The target is the response regulatory domain of DesR, a transcriptional regulator from Bacillus subtilis. The site under review spans helices, a strand and their connecting loops.

Target sequence: SIFIAEDQQMLLGALGSLLNLEDDMEVVGKGTTGQDAVDFVKKRQPDVCIMDIEMPGKTGLEAAEELKDTGCKIIILTTFARPGYFQRAIKAGVKGYLLKDSPSEELANAIRSVM

Starting antibody Fv: VH: EVQLVQSGAEVKKPGESLKISCKGSGYDLSMTAYGWVRQMPGKGLEWMGMIASFINFIRYSPSFQGQVTISADKSITTAYLQWSSLKASDTAMYYCARYSLSPDEPPDMPWGQGTLVTVSS VL: DIVMTQTPLSSPVTLGQPASISCRSSQSLDEEYNFGLLSWLQQRPGQPPRLLIYKISNRASGVPDRFSGSGAGTDFTLKISRVEAEDVGVYYCMQFNVHQITFGGGTKVEIK

In silico complex, binder last:
Amino acid sequence: SIFIAEDQQMLLGALGSLLNLEDDMEVVGKGTTGQDAVDFVKKRQPDVCIMDIEMPGKTGLEAAEELKDTGCKIIILTTFARPGYFQRAIKAGVKGYLLKDSPSEELANAIRSVM
Amino acid sequence: EVQLVQSGAEVKKPGESLKISCKGSGYDLSMTAYGWVRQMPGKGLEWMGMIASFINFIRYSPSFQGQVTISADKSITTAYLQWSSLKASDTAMYYCARYSLSPDEPPDMPWGQGTLVTVSS
Amino acid sequence: DIVMTQTPLSSPVTLGQPASISCRSSQSLDEEYNFGLLSWLQQRPGQPPRLLIYKISNRASGVPDRFSGSGAGTDFTLKISRVEAEDVGVYYCMQFNVHQITFGGGTKVEIK
Repeated sequence: SIFIAEDQQMLLGALGSLLNLEDDMEVVGKGTTGQDAVDFVKKRQPDVCIMDIEMPGKTGLEAAEELKDTGCKIIILTTFARPGYFQRAIKAGVKGYLLKDSPSEELANAIRSVM
Repeated sequence: EVQLVQSGAEVKKPGESLKISCKGSGYDLSMTAYGWVRQMPGKGLEWMGMIASFINFIRYSPSFQGQVTISADKSITTAYLQWSSLKASDTAMYYCARYSLSPDEPPDMPWGQGTLVTVSS
Repeated sequence: DIVMTQTPLSSPVTLGQPASISCRSSQSLDEEYNFGLLSWLQQRPGQPPRLLIYKISNRASGVPDRFSGSGAGTDFTLKISRVEAEDVGVYYCMQFNVHQITFGGGTKVEIK
């Protein structure tokens, strides 16, 4: 089961549809803020949480830090390639970090690898 | 002291598959990125890609995307570079290099000794 | 994509004389976007590369003090104050960011 947080509604919908085409994946929730991700993960405990970094209010990095000890596997999917963000994601214990310019099949493969 | 040991030289024919390895030792490798670099005979260094498997992060140079596969074992002590079908133009020296991604470590970049791959009929 | 341009391509030098190698990046390098800013590698004949200078001006372990690095922004320099026979080889500048690693084309230092 997968939760996706992305503040761009068209991209959020597209990612959800794309992942649901995979036989071994099911998107069980969607959100547009880091707080949406925190709330959903604490309540429903999905297997994987995919988050963008830049979202209104609580960022994906802030959410990842709050979710560090929850057992949910966190994957960052983002356009930002700053070493500081990368290192902060590492310290938050994320299990995947992908840039949005990566081929789309890499996301599915990363999800399978973290499982 | 981190050391990288690569698998031995290979002589192959076009169309054959190949997987070469780079094994790290001598330090905590949990936050390691491995890079692969090609050096064609008489030429400079070309970055092929890198892997930081502890966060499932892989990047390929555009010139090598789809041409090779970079992977690492679960213990992240060994990185691999593989071809499904070698071409004569793949004849080169291949190096691995290690980067620590831990913010607490000084910058360091040990290199492996290189693996010579020769592809000829 | 960042392009790293080195000059000269070849630097024949009399033993004991200085050598100077330039590297220009197509974009300004800084710690916010580049791990370690700019580094220099040395590759002696028949050997793998080794790290020589990191963060523009810091010598790696075991590197003699005759090697120095300087620069900022897009322009960087490696200097060898007095070239010795063991300094023969090819020198590369390198940058590292999250997207890629980029090498300069190399500068061959040789004894004339």

Every structure and binding effect here is a computer prediction rather than a measurement. Numbering runs sequentially along each chain. Binder residues are marked heavy or light, and all others belong to DesR.

## Step 1: light 32 and 98

The changes are light E32D in CDR-L1 and light V98L in CDR-L3. The starting Fv cannot be placed reliably on DesR, so the old contacts are unknown. Put simply, the pair is predicted to make the binder stick more tightly, and this becomes the working design. Light Leu98 rests against Ala81 and Phe86, while light Asp32 only grazes Arg82 and Pro83. Leucine plausibly suits that nonpolar patch, though either change could contribute.

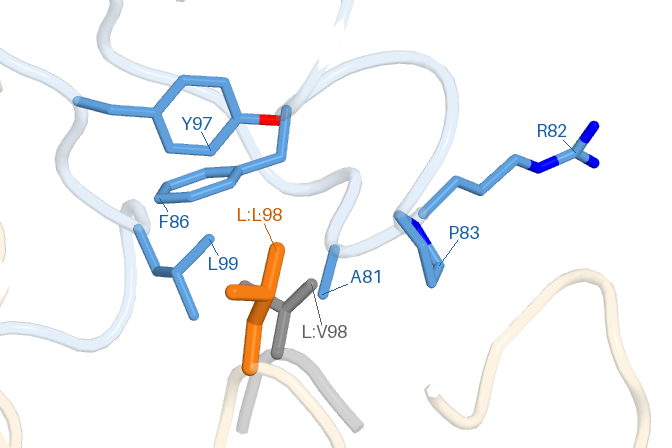
Light V98L, with the old side chain gray, the new one orange, and target residues including Ala81 and Phe86 blue. Here and below, any dashes link polar atoms that lie close in one sampled model; the text goes by what most predictions agree on, which may be fewer bonds.

## Step 2: heavy 56

Heavy N56F replaces a CDR-H2 asparagine that hydrogen-bonds to Ser113 and the Lys95 backbone. Given this change, the binder is expected to bind slightly better, and it is kept. Heavy Phe56 pairs its backbone with those of Lys95 and Tyr97 and lies against Leu98, Asn109, Ala110 and Ser113. Losses elsewhere, including a hydrogen bond from light Tyr33 to Arg82, may offset some of the added burial.

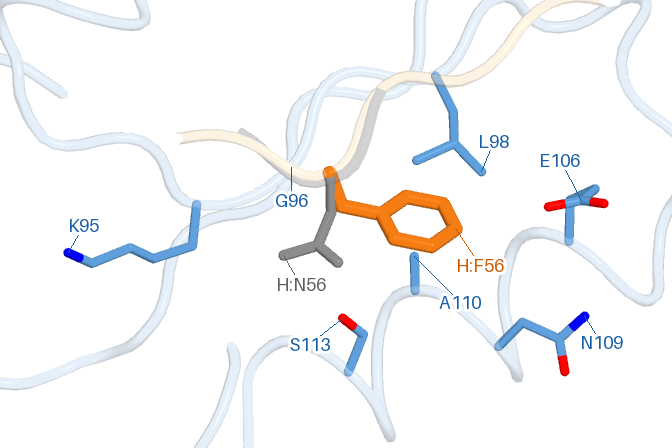
Heavy N56F beside Lys95, Leu98, Asn109, Ala110 and Ser113.

## Step 3: light 33

Light Y33D replaces a tyrosine that skims Phe80, Arg82 and Pro83. Predicted affinity is essentially unaltered, and the working design stands. The aspartate brushes Arg82 and Pro83, suggesting a peripheral position with little to lose.

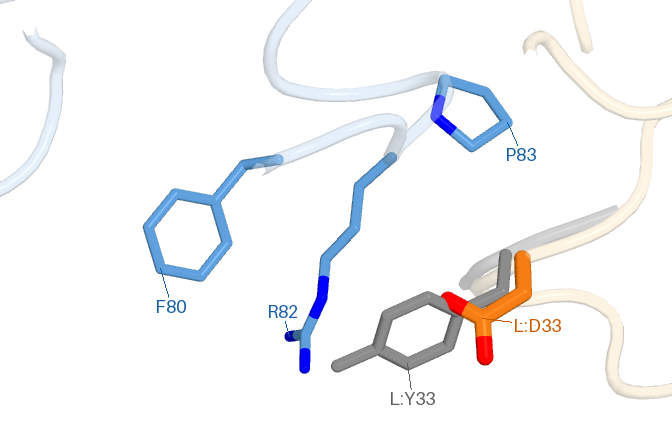
Light Y33D near Phe80, Arg82 and Pro83.

## Step 4: heavy 101 and light 98

Heavy L101T alters a CDR-H3 leucine that touches Phe86 and bonds through its backbone to Gln87. Light L98W replaces the leucine on Ala81 and Phe86. Computed affinity after these changes is reduced, so neither is kept. The threonine retains its predecessor's contacts, but the tryptophan meets Phe86 and Gln87, the pose shifts, and heavy Phe56 loses its bond to Lys95. The bulky indole may be displacing the binder.

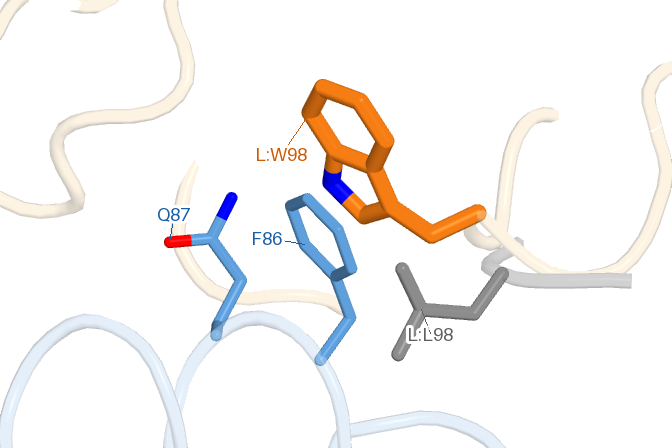
Light L98W near Phe86 and Gln87, with the old binder overlaid on the new pose.

## Step 5: heavy 31 and 103

Heavy M31Y replaces a CDR-H1 methionine lying on Gln87, Ile90 and Lys91, and heavy P103H a CDR-H3 proline on Gln87. In a word, the prediction is neutral, and both are set aside. The tyrosine keeps Gln87 and Ile90 while the histidine meets Pro83, apparently an even trade.

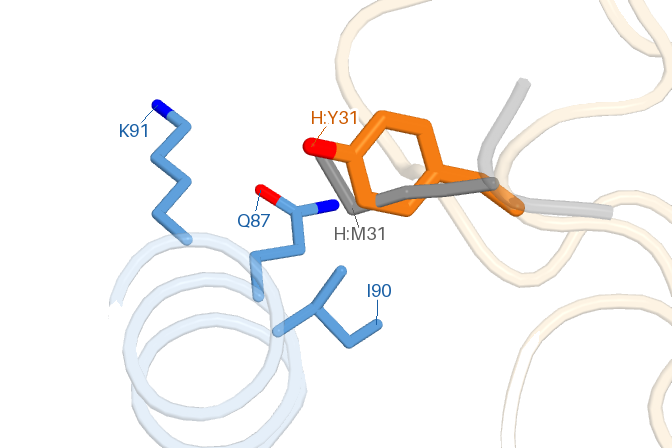
Heavy M31Y beside Gln87, Ile90 and Lys91.

## Step 6: heavy 103 and light 99

Heavy P103I replaces the same proline on Gln87, and light H99R a CDR-L3 histidine against Ala81 and Leu99. With these changes, modelled binding improves, and both join the working design. Heavy Ile103 covers Pro83 and Gln87, and both its backbone and heavy Asp104 hydrogen-bond to Gln87. Light Arg99 keeps the histidine's packing, adding a salt bridge to Asp101 and a hydrogen bond to the Thr79 backbone. Charge pairing and added packing may each help.

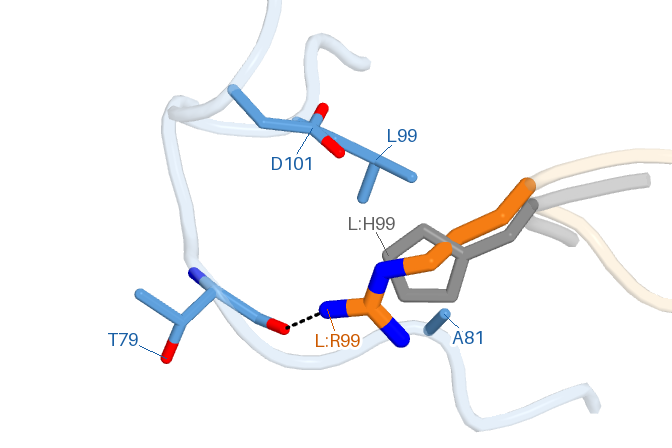
Light H99R among Thr79, Ala81, Leu99 and Asp101.

## Step 7: heavy 54 and 59

In CDR-H2, heavy F54A removes a ring resting on Phe86 and Ile90. Heavy R59I removes an arginine that contacts Leu99, salt-bridges Asp101 and hydrogen-bonds to Ser102. Given both, the binder is predicted to bind worse, so they are dropped. The alanine hardly reaches Ile90, and the isoleucine finds no lasting partner. Lost packing, lost charge pairing or both could be responsible.

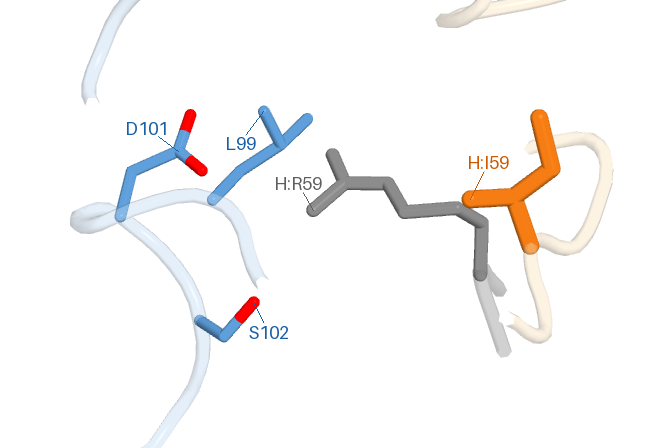
Heavy R59I near Leu99, Asp101 and Ser102.

## Step 8: heavy 54 and 56

Heavy F54D replaces the ring on Phe86 and Ile90, and heavy F56P the residue paired with the Lys95 and Tyr97 backbones. Predicted affinity is severely compromised, and neither is kept. The aspartate touches only Ile90. The proline meets Lys95, Gly96, Ser113 and Val114 without the backbone bonds. A charge beside nonpolar residues and the broken pairing are both plausible costs.

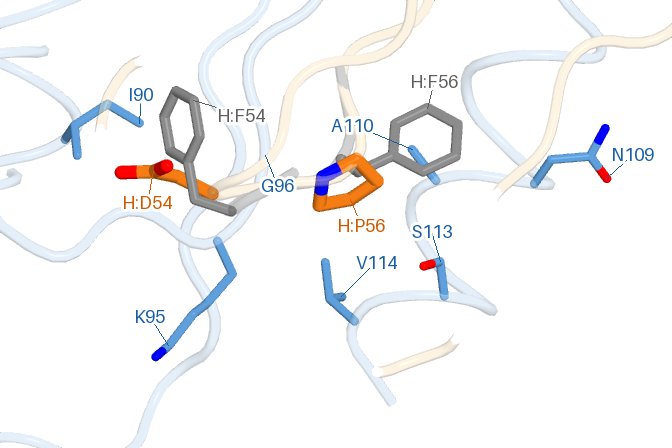
Heavy F54D and F56P near Ile90, Lys95, Gly96, Ser113 and Val114.

## Step 9: heavy 57

Heavy F57I replaces a CDR-H2 ring nestled against Phe86 and Tyr97. Computed affinity afterward is sharply reduced, and the phenylalanine stays. No dependable pose emerges, so there are no new contacts to inspect. A smaller, branched side chain probably cannot reproduce the aromatic packing.

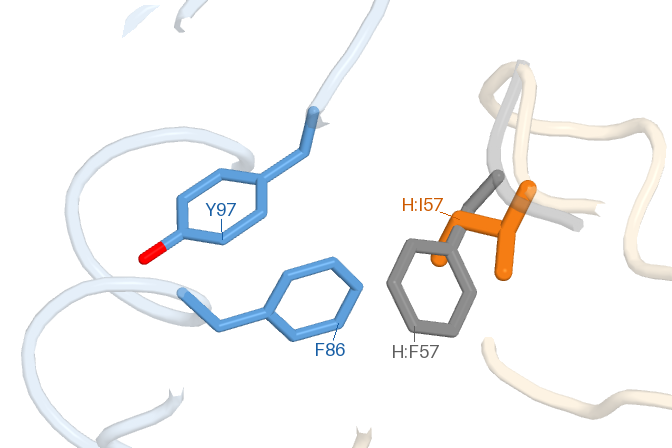
Heavy F57I with Phe86 and Tyr97.

## Step 10: light 35 and 99

Light F35M replaces a CDR-L1 ring on Pro83, and light R99Q the arginine engaging Thr79, Ala81, Leu99 and Asp101. Summed up in a word, the prediction is worse, and both are discarded. The methionine still meets Pro83, but the glutamine retains only Leu99, and CDR-H3 loses hydrogen bonds to Gln87. The missing salt bridge is a likely contributor, though it is not tested alone.

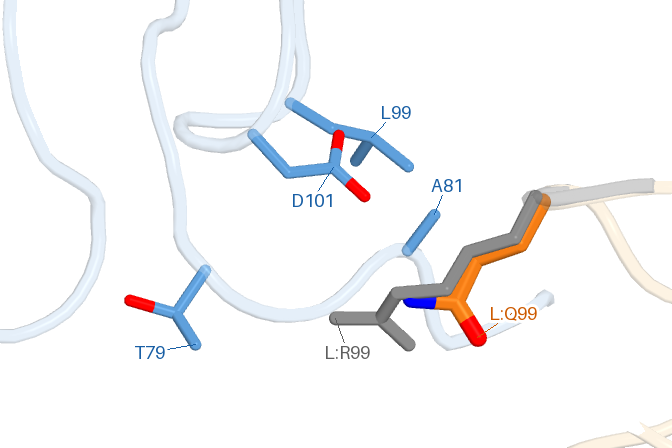
Light R99Q near Thr79, Ala81, Leu99 and Asp101.

## Step 11: light 98

Light L98I swaps the leucine, now against Ala81, Arg82 and Phe86, for its isomer. With this change, predicted binding weakens, so leucine remains. Isoleucine keeps Ala81 and Phe86 but misses Arg82, and neighbouring light Arg99 loses Thr79, Ala81 and Leu99. Branching next to the backbone, which the original valine shares, may seat this loop less well.

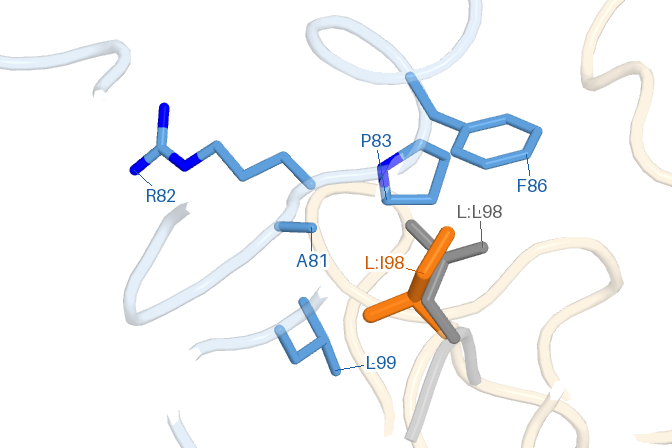
Light L98I beside Ala81, Arg82, Phe86 and Leu99.

## Step 12: heavy 56

Heavy F56P, this time alone, replaces the residue bonded to Lys95 and Tyr97 and resting on Leu98, Asn109, Ala110 and Ser113. Put simply, the binder is expected to stick far less tightly, and the change is rejected. Proline touches Gly96, Ala110, Ser113 and Val114 but makes neither backbone bond. Its rigid ring and lack of an amide hydrogen probably prevent strand pairing. This change alone could account for the drop in step 8.

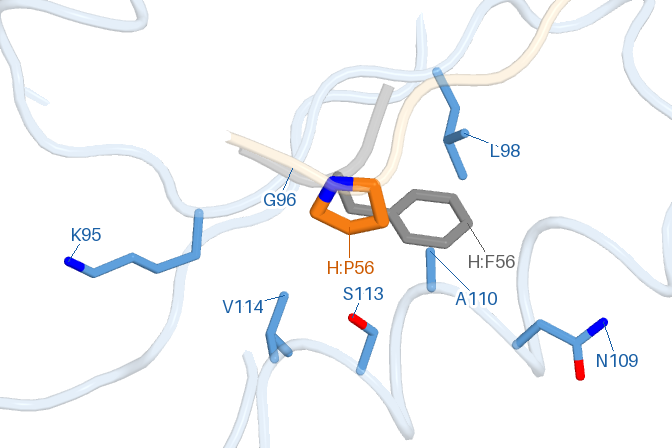
Heavy F56P near Lys95, Gly96, Ala110, Ser113 and Val114.

## Step 13: light 35 and 98

Light F35V shrinks the side chain on Pro83, while light L98W enlarges the one on Ala81, Arg82 and Phe86. Given this pair, the binder is predicted to bind far worse, and neither is retained. The valine still touches Pro83, but the tryptophan sits on Ala81 and Pro83, away from Phe86, and CDR-H2 contacts rearrange. Excess bulk would fit step 4 too, although tryptophan is never tried alone.

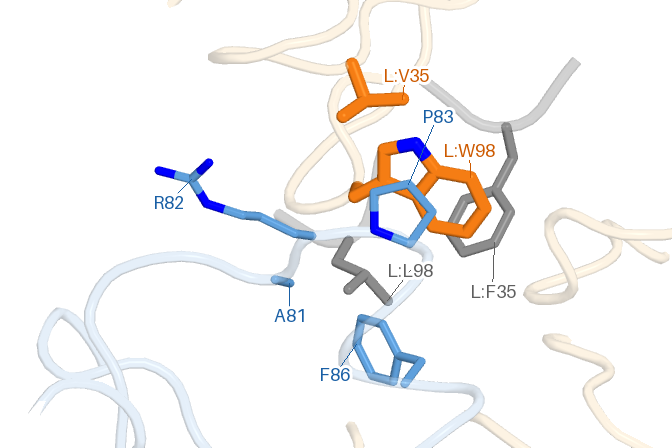
Light F35V and L98W around Ala81, Arg82, Pro83 and Phe86.

## Step 14: heavy 59 and light 35

Heavy R59H replaces the arginine engaging Leu99, Asp101 and Ser102, and light F35M the ring on Pro83. Modelled affinity is badly compromised, and the working design stands. The methionine keeps Pro83, while the histidine holds only Leu99, and heavy Phe54 and heavy Ile55 leave Ile90. Histidine is probably too short and too weakly charged to pair with Asp101, though the methionine may share the blame.

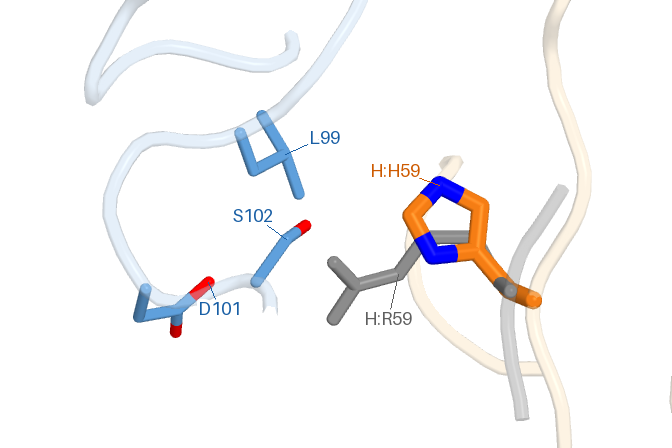
Heavy R59H beside Leu99, Asp101 and Ser102.

## Step 15: light 33

Light Y33G removes a side chain that now leans on Arg82. With it gone, predicted binding holds roughly steady, and the change is not adopted. The glycine just grazes Pro83, while light Asp32 takes up contact with Arg82. As in step 3, the ring seems dispensable.

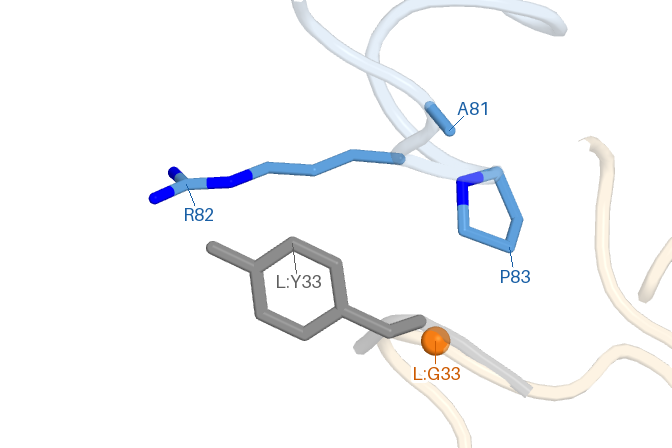
Light Y33G near Ala81, Arg82 and Pro83.

## The resulting design

The best design is the one reached in step 6, carrying heavy N56F and P103I with light E32D, V98L and H99R. It is predicted to bind far better than the start, with moderate confidence in the modelled interface.

Final sequence: VH: EVQLVQSGAEVKKPGESLKISCKGSGYDLSMTAYGWVRQMPGKGLEWMGMIASFIFFIRYSPSFQGQVTISADKSITTAYLQWSSLKASDTAMYYCARYSLSIDEPPDMPWGQGTLVTVSS VL: DIVMTQTPLSSPVTLGQPASISCRSSQSLDEDYNFGLLSWLQQRPGQPPRLLIYKISNRASGVPDRFSGSGAGTDFTLKISRVEAEDVGVYYCMQFNLRQITFGGGTKVEIK

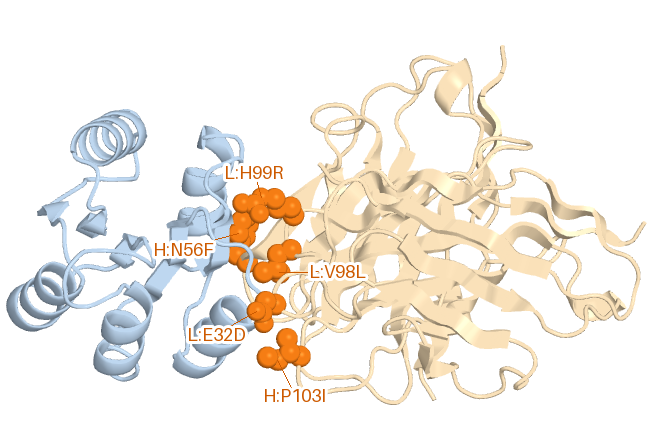
The final complex, with DesR pale blue, the binder pale orange and side chains that differ from the start as orange spheres.

The predictions favor a binder that surrounds Phe86 with nonpolar side chains and pairs its backbone with Lys95 and Tyr97. Single changes give the clearest guidance: phenylalanine at heavy 57, leucine rather than isoleucine at light 98, and a backbone free to hydrogen-bond at heavy 56, where phenylalanine slightly outdoes asparagine. Paired changes point, less certainly, to arginines at heavy 59 and light 99 for Asp101, a large hydrophobe at heavy 54, and isoleucine at heavy 103 over Pro83 and Gln87. Phenylalanine is the cautious choice at light 35, while light 33 tolerates aspartate or glycine. The predictions disfavor proline at heavy 56 and isoleucine at heavy 57 most clearly, and also argue against tryptophan at light 98 or giving up either positive charge beside Asp101.